The target was a DUF3052 domain-containing protein.

Target sequence: MAAPTKTVAQKLLIKPGTTVWATPEEHLPLIGALPVDVDVADVLSTATTGLMFAADESALHRLLDEHRDGLSGAVNFWVVYPKGNKADINRDSLRRILAEYGMRPIAQIAVDETWSALRFRMLREGEVFDADARD

Starting minibinder sequence: SIIEIIIRIIEIQIESLRREYQRVRAIVRPINARLRILREILRRSRGGPGDPETEREFERLQEEKQRLQAINNVLGVRIIILKEIKRALQ

A model of the two together, with the target as the first chain:
């Protein structure tokens, strides 16, 4: 049997019966339909999945600073950002910026023709990660 | 200037849409709380006699939640579009 096409929410590893937090929350429609029984959480620290929508570096820094206390507990955390070279934000700048907050990339998906998402986790104790090594 | 006036109107509309978005979220919050309770009741009754009243309430609230989320999806898209227009004017 051929596998069905995964939804964007499935690619983001959002499972039925879990919670999702997004900032700005009004950008949540960009990822399309959510699975059954998924609740939208009020704060990152209470959510299974966190989505941070950032159009540029300045926005990303503001959002990360605003929600810093929740980052250390984030299990399934993604930054959604515009594709291409129109903005100052891209995969390389995300890697550098998130490293300032103790996080590293672990996965990437395409949301649509305009948006990509990069998954991050907290660095493990003693883990060495060079955010600049790829350039 | 005319552009400054237009930007101000856009900002007022964005804030109005955000308030409406938050009103809908406030309605959804207790629905989510009730759905959690009903989900647990239905989970605990697996393998036993059916509970059609609880099943009907769960389905009704799920449908209402989906309608409210669809409203907020529309509001969110409108806010995103207005933000893009504002950015283009600056």
């Amino acid at each position: 049997m051929a596998a069905p096409t995964k939804t964007v929410a499935q690619k983001l590893l959002i499972k039925p019966g879990t919670t999702v937090w997004a900032t700005p929350e009004e950008h949540l429609p960009l990822i399309g339909a959510l699975p059954v029984d998924v609740d939208v959480a009020d704060v990152l620290s209470t959510a299974t999945t966190g989505l941070m929508f950032a159009a540029d570096e300045s926005a990303l820094h503001r959002l990360l600073d605003e929600h810093r206390d929740g980052l250390s507990g984030a299990v399934n955390f993604w930054v959604v950002y515009p594709k291409g070279n129109k903005a100052d934000i891209n995969r390389d700048s995300l890697r550098r910026i998130l490293a300032e907050y103790g996080m590293r990339p672990i996965a990437q998906i395409a949301v649509d023709e305009t948006w990509s998402a990069l998954r991050f986790r907290m660095l493990r104790e003693g883990e060495v990660f060079d955010a600049d090594a790829r350039d | 200037s005319i552009i400054e006036i237009i930007i101000r109107i856009i900002e007022i509309q964005i804030e109005s849409l955000r308030r409406e978005y938050q009103r809908v979220r406030a309605i959804v919050r207790p629905i989510n709380a009730r759905l959690r309770i009903l989900r647990e009741i239905l989970r605990r009754s697996r393998g036993g006699p059916g509970d059609p009243e609880t099943e009907r309430e769960f389905e009704r609230l799920q449908e209402e939640k989906q309608r409210l989320q669809a409203i907020n999806n529309v509001l969110g898209v409108r806010i995103i579009i207005l933000k893009e227009i504002k950015r283009a004017l600056q």

All structures and outcomes were computed, and none was measured by experiment.

## Round 1: K83H

The K83H variant was predicted to be an equivalent binder. K83, on the binder's second helix, had formed a salt bridge with target E26, whereas histidine only grazed target H27. Farther away, binder N32 and R36 lost their contacts with target D39, and binder R39 lost its salt bridge to target D37. The contacts did not explain why these losses were tolerated. The starting design remained the incumbent.

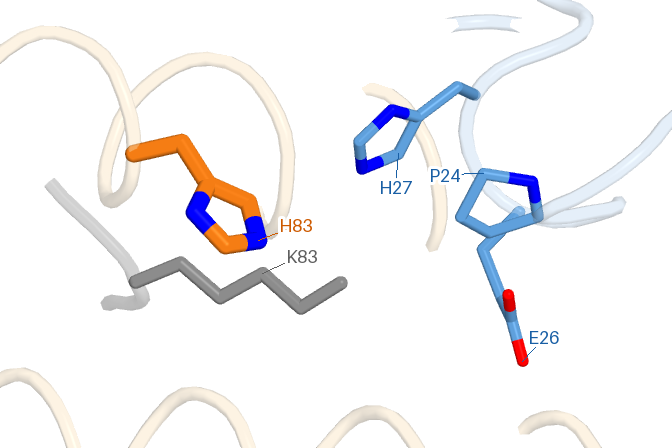
K83H near target P24, E26 and H27, with the old side chain in gray, the new one in orange and target residues in blue. Here and below, any dashes link polar atoms that lie close in one sampled model; the text follows the consensus of the predictions, so the two can differ.

## Round 2: R18S

With R18S, the binder was expected to bind the target worse. R18 had reached from the binder's first helix to form a salt bridge with target E26. Serine, short and uncharged, made no lasting contact, and binder I80 also came away from target L30. The missing charge pair probably contributed to the decline, and R18 was retained.

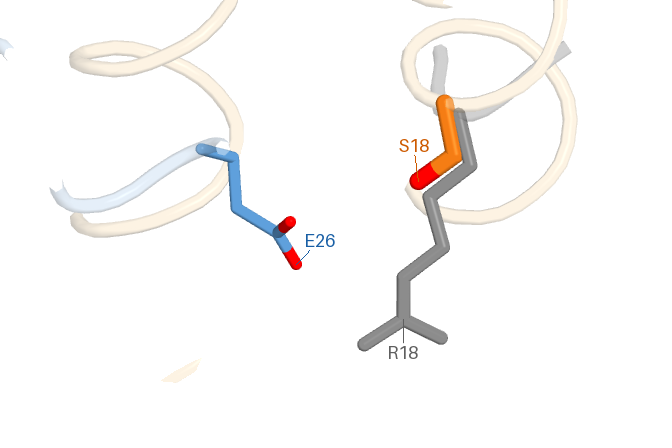
R18S shown with target E26.

## Round 3: Q69Y

The change was Q69Y, and the computed verdict was stabilizing for binding. Glutamine at this second-helix position had only brushed target V38. Tyrosine lay against V40 in a target strand and hydrogen-bonded to its backbone. A rigid ring tipped with a hydroxyl seemed well suited to a site offering both a nonpolar side chain and an accessible backbone. Although binder N32 and R36 lost their contacts with target D39, the Q69Y variant became the incumbent.

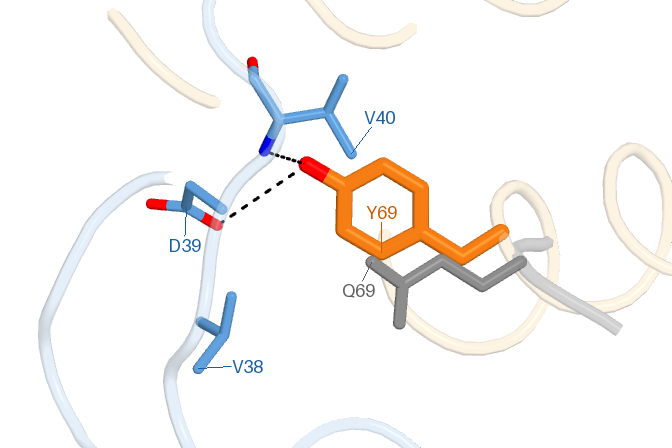
Q69Y beside target V38, D39 and V40.

## Round 4: K83E

In the model, K83E appeared to leave the binder better at binding the target. In the incumbent, binder K83 was hydrogen-bonded to target H27, and glutamate kept that partner. Histidine can either donate or accept a hydrogen bond, so both pairings were chemically reasonable, but the contacts did not account for the gain. K83E was carried forward, making the incumbent Q69Y+K83E.

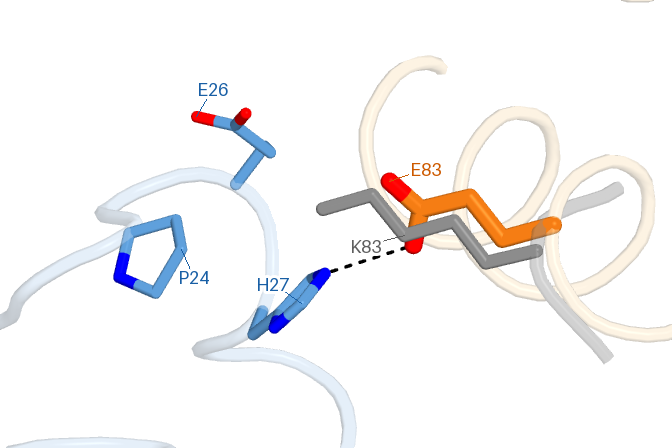
K83E with target P24, E26 and H27.

## Round 5: E83R

The E83R variant came out as an equivalent binder in the prediction. Arginine preserved the hydrogen bond to target H27 and added a salt bridge to target E26, with no net benefit. Since opposite charges performed about equally, charge alone seemed a poor guide to this position near the end of the second helix. The incumbent kept E83.

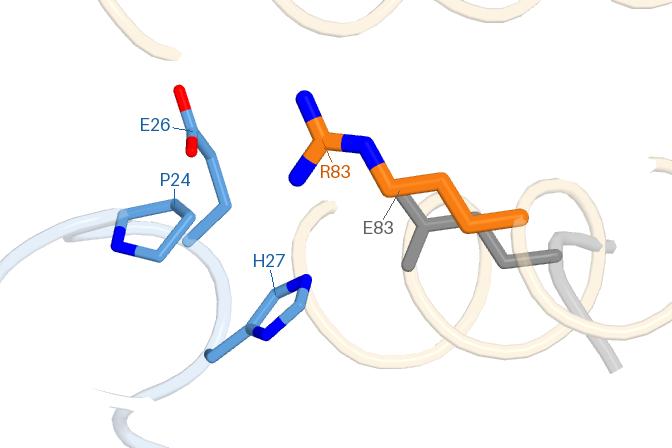
E83R alongside target P24, E26 and H27.

## Round 6: Y69I

Making Y69I was predicted to weaken binding. Binder Y69 had rested against target V40 and hydrogen-bonded to its backbone, while isoleucine found no stable partner. Hydrophobic character was apparently not enough, perhaps because the shorter, branched side chain lacked both the reach and the hydroxyl of tyrosine. Y69 stayed.

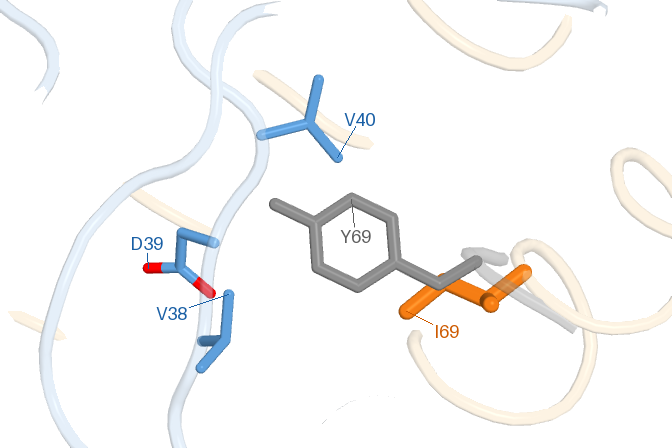
Y69I next to target V38, D39 and V40.

## Round 7: K65Y

For K65Y, the computed verdict was strongly destabilizing for binding. K65, on the binder's second helix, had formed a salt bridge with target D39, and tyrosine instead hydrogen-bonded to the backbone of target V38. Binder R39 picked up a salt bridge to target D39, but binder Y69 lost its hold on target V40, and binder I80 left target P29. The large penalty may have reflected both the lost charge and a bulky ring disturbing Y69, one helical turn away. The mutation was dropped.

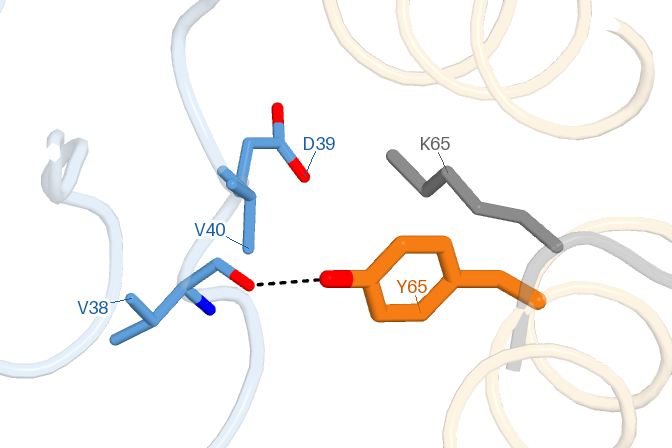
K65Y shown with target V38, D39 and V40.

## Round 8: R25T

As modelled, R25T left the binder worse at binding the target. R25, on the binder's first helix, had formed salt bridges with target E25 and D42, packed against target E25 and V40, and hydrogen-bonded to the V40 backbone. Threonine managed only a hydrogen bond to target E25. It presumably lacked the length and charge that let arginine link a helix, a strand and a loop of the target. The incumbent was unchanged.

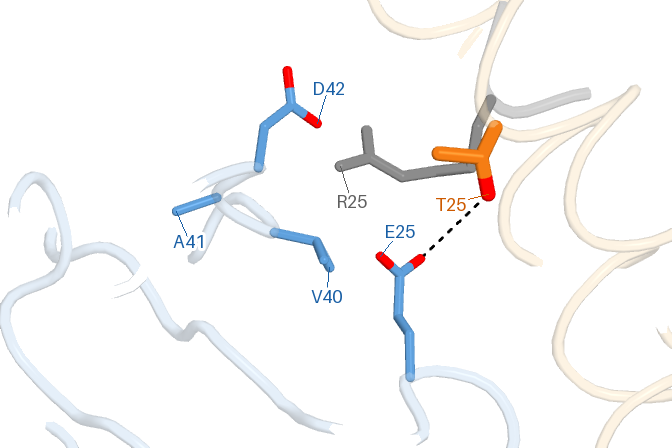
R25T among target E25, V40, A41 and D42.

## Round 9: Y69Q

The Y69Q variant was predicted to be an impaired binder. Restoring the starting glutamine removed the packing and backbone hydrogen bond at target V40 and left no persistent contact in their place. Glutamine can form hydrogen bonds, but it apparently could not stand in for a hydroxyl held in place by a ring. This agreed with round 3, now with E83 present in the binder, and tyrosine was retained.

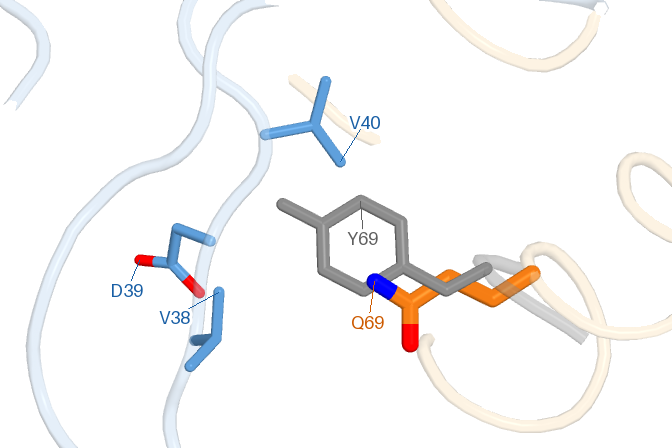
Y69Q near target V38, D39 and V40.

## Round 10: I79R

With I79R, the binder was expected to bind far worse. I79, on the binder's second helix, had packed against target E26. Arginine might in principle have paired with that glutamate, but the variant could not be placed reliably on the target, so no new contacts could be assigned. One possible reading was that the site needed compact nonpolar packing more than another positive charge. I79 was kept.

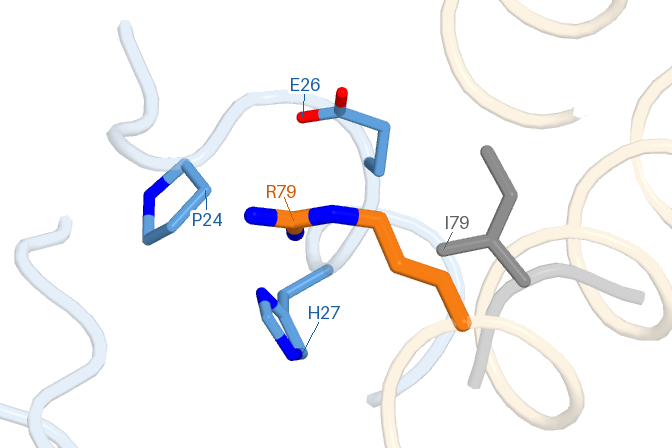
I79R with target P24, E26 and H27.

## Round 11: R25S

The change was R25S, and it was computed to be destabilizing for binding. Serine only skimmed target E25, giving up the salt bridges to target E25 and D42 along with the contacts at target V40. As with threonine, a small hydroxyl side chain seemed unable to span the distance that arginine had covered from the first helix. R25 remained in the incumbent.

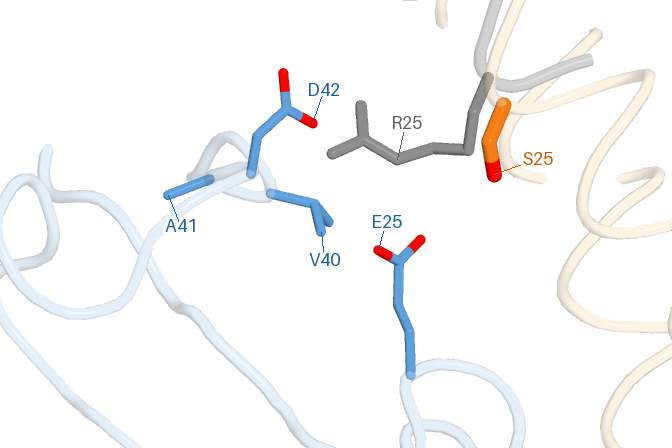
R25S beside target E25, V40, A41 and D42.

## Round 12: I80V

In the model, I80V appeared to weaken binding. I80, on the binder's second helix, had nestled against H27, P29 and L30 in a helical part of the target. Valine held on to H27 and L30 but no longer reached P29. The side chains differ by a single methylene group, which suggested that this largely nonpolar patch was sensitive to how fully it was filled. Isoleucine stayed.

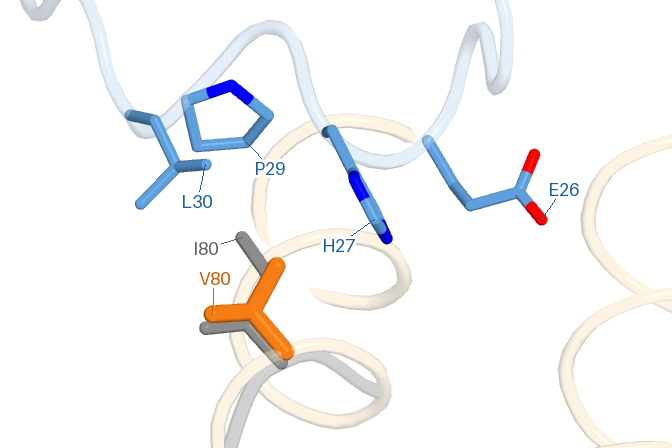
I80V shown with target E26, H27, P29 and L30.

## Round 13: R25L

The R25L variant was predicted to be a severely impaired binder. No dependable bound arrangement emerged, so the contacts of leucine could not be read. Leucine offers nonpolar bulk, but it cannot reproduce the salt bridges from binder R25 to target E25 and D42, or the hydrogen bond to the target V40 backbone. A purely hydrophobic group was probably a poor match for these acidic surroundings. The incumbent stood.

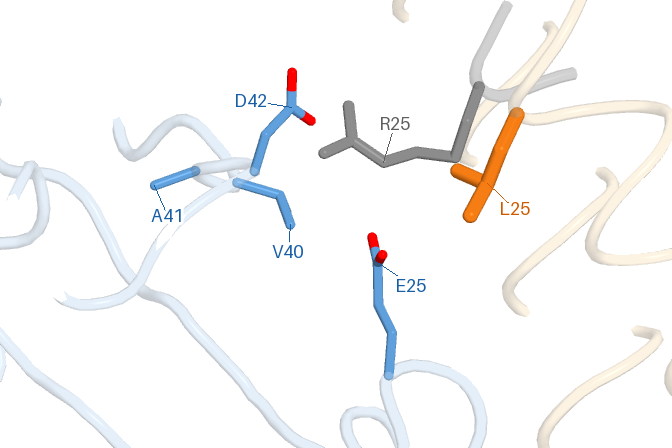
R25L near target E25, V40, A41 and D42.

## Round 14: R29N

Making R29N was expected to give weaker binding. R29, on the binder's first helix, had lain against D42 in a target loop and formed a salt bridge with it. The shorter, neutral asparagine hardly reached that residue. Binder R25 gained a hydrogen bond to the backbone of target A41, but this apparently did not make up for the lost charge pair. R29 was retained.

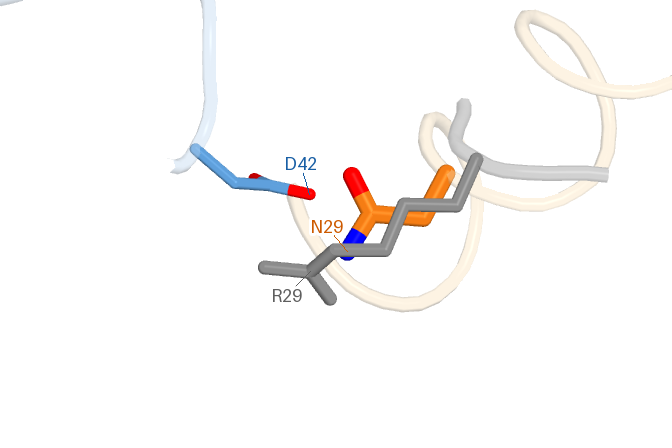
R29N next to target D42.

## Round 15: N32L

For N32L, the computed verdict was stabilizing for binding. In the incumbent, N32 on the first helix had made only glancing contact with target D39. Leucine packed against that residue, and binder R39 gained a salt bridge to it. The benefit may have come from the closer packing, the new charge pair or leucine's greater tendency to form a helix. N32L was carried forward, making the incumbent N32L+Q69Y+K83E.

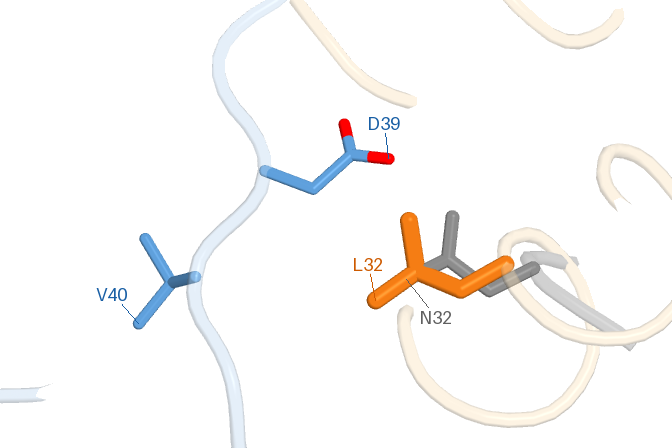
N32L alongside target D39 and V40.

## Round 16: R25Q

As modelled, R25Q left the binder far worse at binding the target. The network from binder R25 to target E25, V40 and D42 disappeared, and the binder settled in a different orientation, with glutamine just brushing target L123. Glutamine is polar and fairly long but uncharged, and the shift suggested that arginine helped determine where the binder docked. The mutation was not kept.

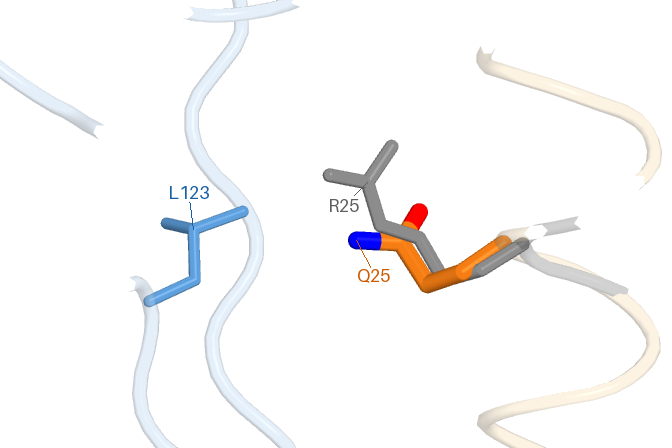
R25Q with target L123, showing the old binder superimposed on the new pose.

## Round 17: Y21L

The Y21L variant came out as a greatly impaired binder in the prediction. Y21, on the binder's first helix, had packed against target E25 and E26 and hydrogen-bonded to both the side chain and the backbone of E25. With leucine, the placement of the binder was too uncertain to interpret. Losing the hydroxyl and the flat ring probably removed an anchor, although this variant could not separate their roles. Y21 stayed.

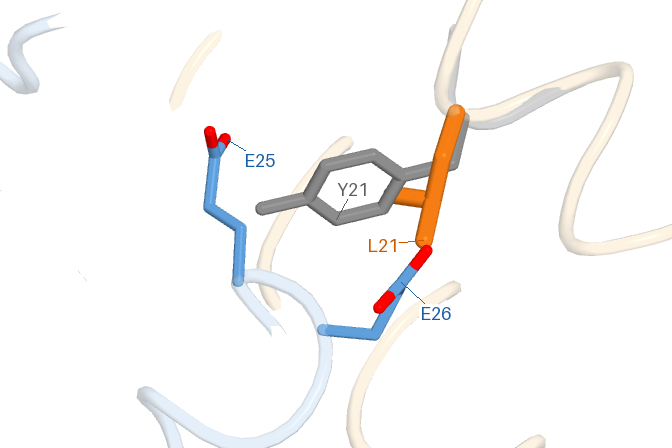
Y21L with target E25 and E26, showing the variant superimposed on the earlier design's pose.

## Final design

The best design was N32L+Q69Y+K83E. It was predicted to bind far better than the start, and its interface was modelled with confidence.

Final sequence: SIIEIIIRIIEIQIESLRREYQRVRAIVRPILARLRILREILRRSRGGPGDPETEREFERLQEEKQRLYAINNVLGVRIIILEEIKRALQ

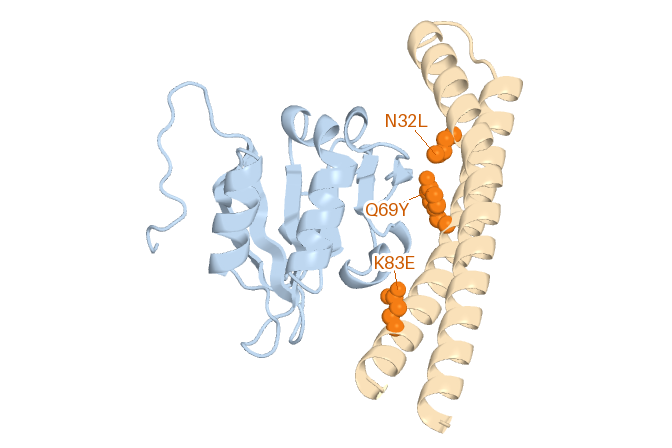
The whole final complex, with the target in pale blue, the binder in pale orange and side chains that differ from the start as orange spheres.

The predictions favored a binder that met the target's acidic residues with long, positively charged side chains and packed closely around them. On the first helix, R25 was central, linking target E25, V40 and D42, and every replacement tried was worse. Binder Y21 supplied a ring and hydroxyl at target E25, R29 paired with target D42, and leucine was preferred to asparagine at position 32, against target D39. Arginine also outperformed serine at binder position 18, although its salt bridge to target E26 was not seen in the final complex.

On the second helix, the predictions favored lysine at 65 for target D39, tyrosine at 69 for target V40, and isoleucines at 79 and 80 to cover target E26, H27, P29 and L30. Binder position 83 was more permissive, with glutamate and arginine serving about equally as hydrogen-bond partners for target H27.

The changes to avoid were shortening or neutralizing the binder's arginines at 18, 25 and 29, replacing its interface tyrosines, and trimming I80. The largest predicted losses in binding came from leucine at 21, leucine or glutamine at 25, tyrosine at 65 and arginine at 79, the last suggesting that even this acidic surface favored positive charge only at particular positions.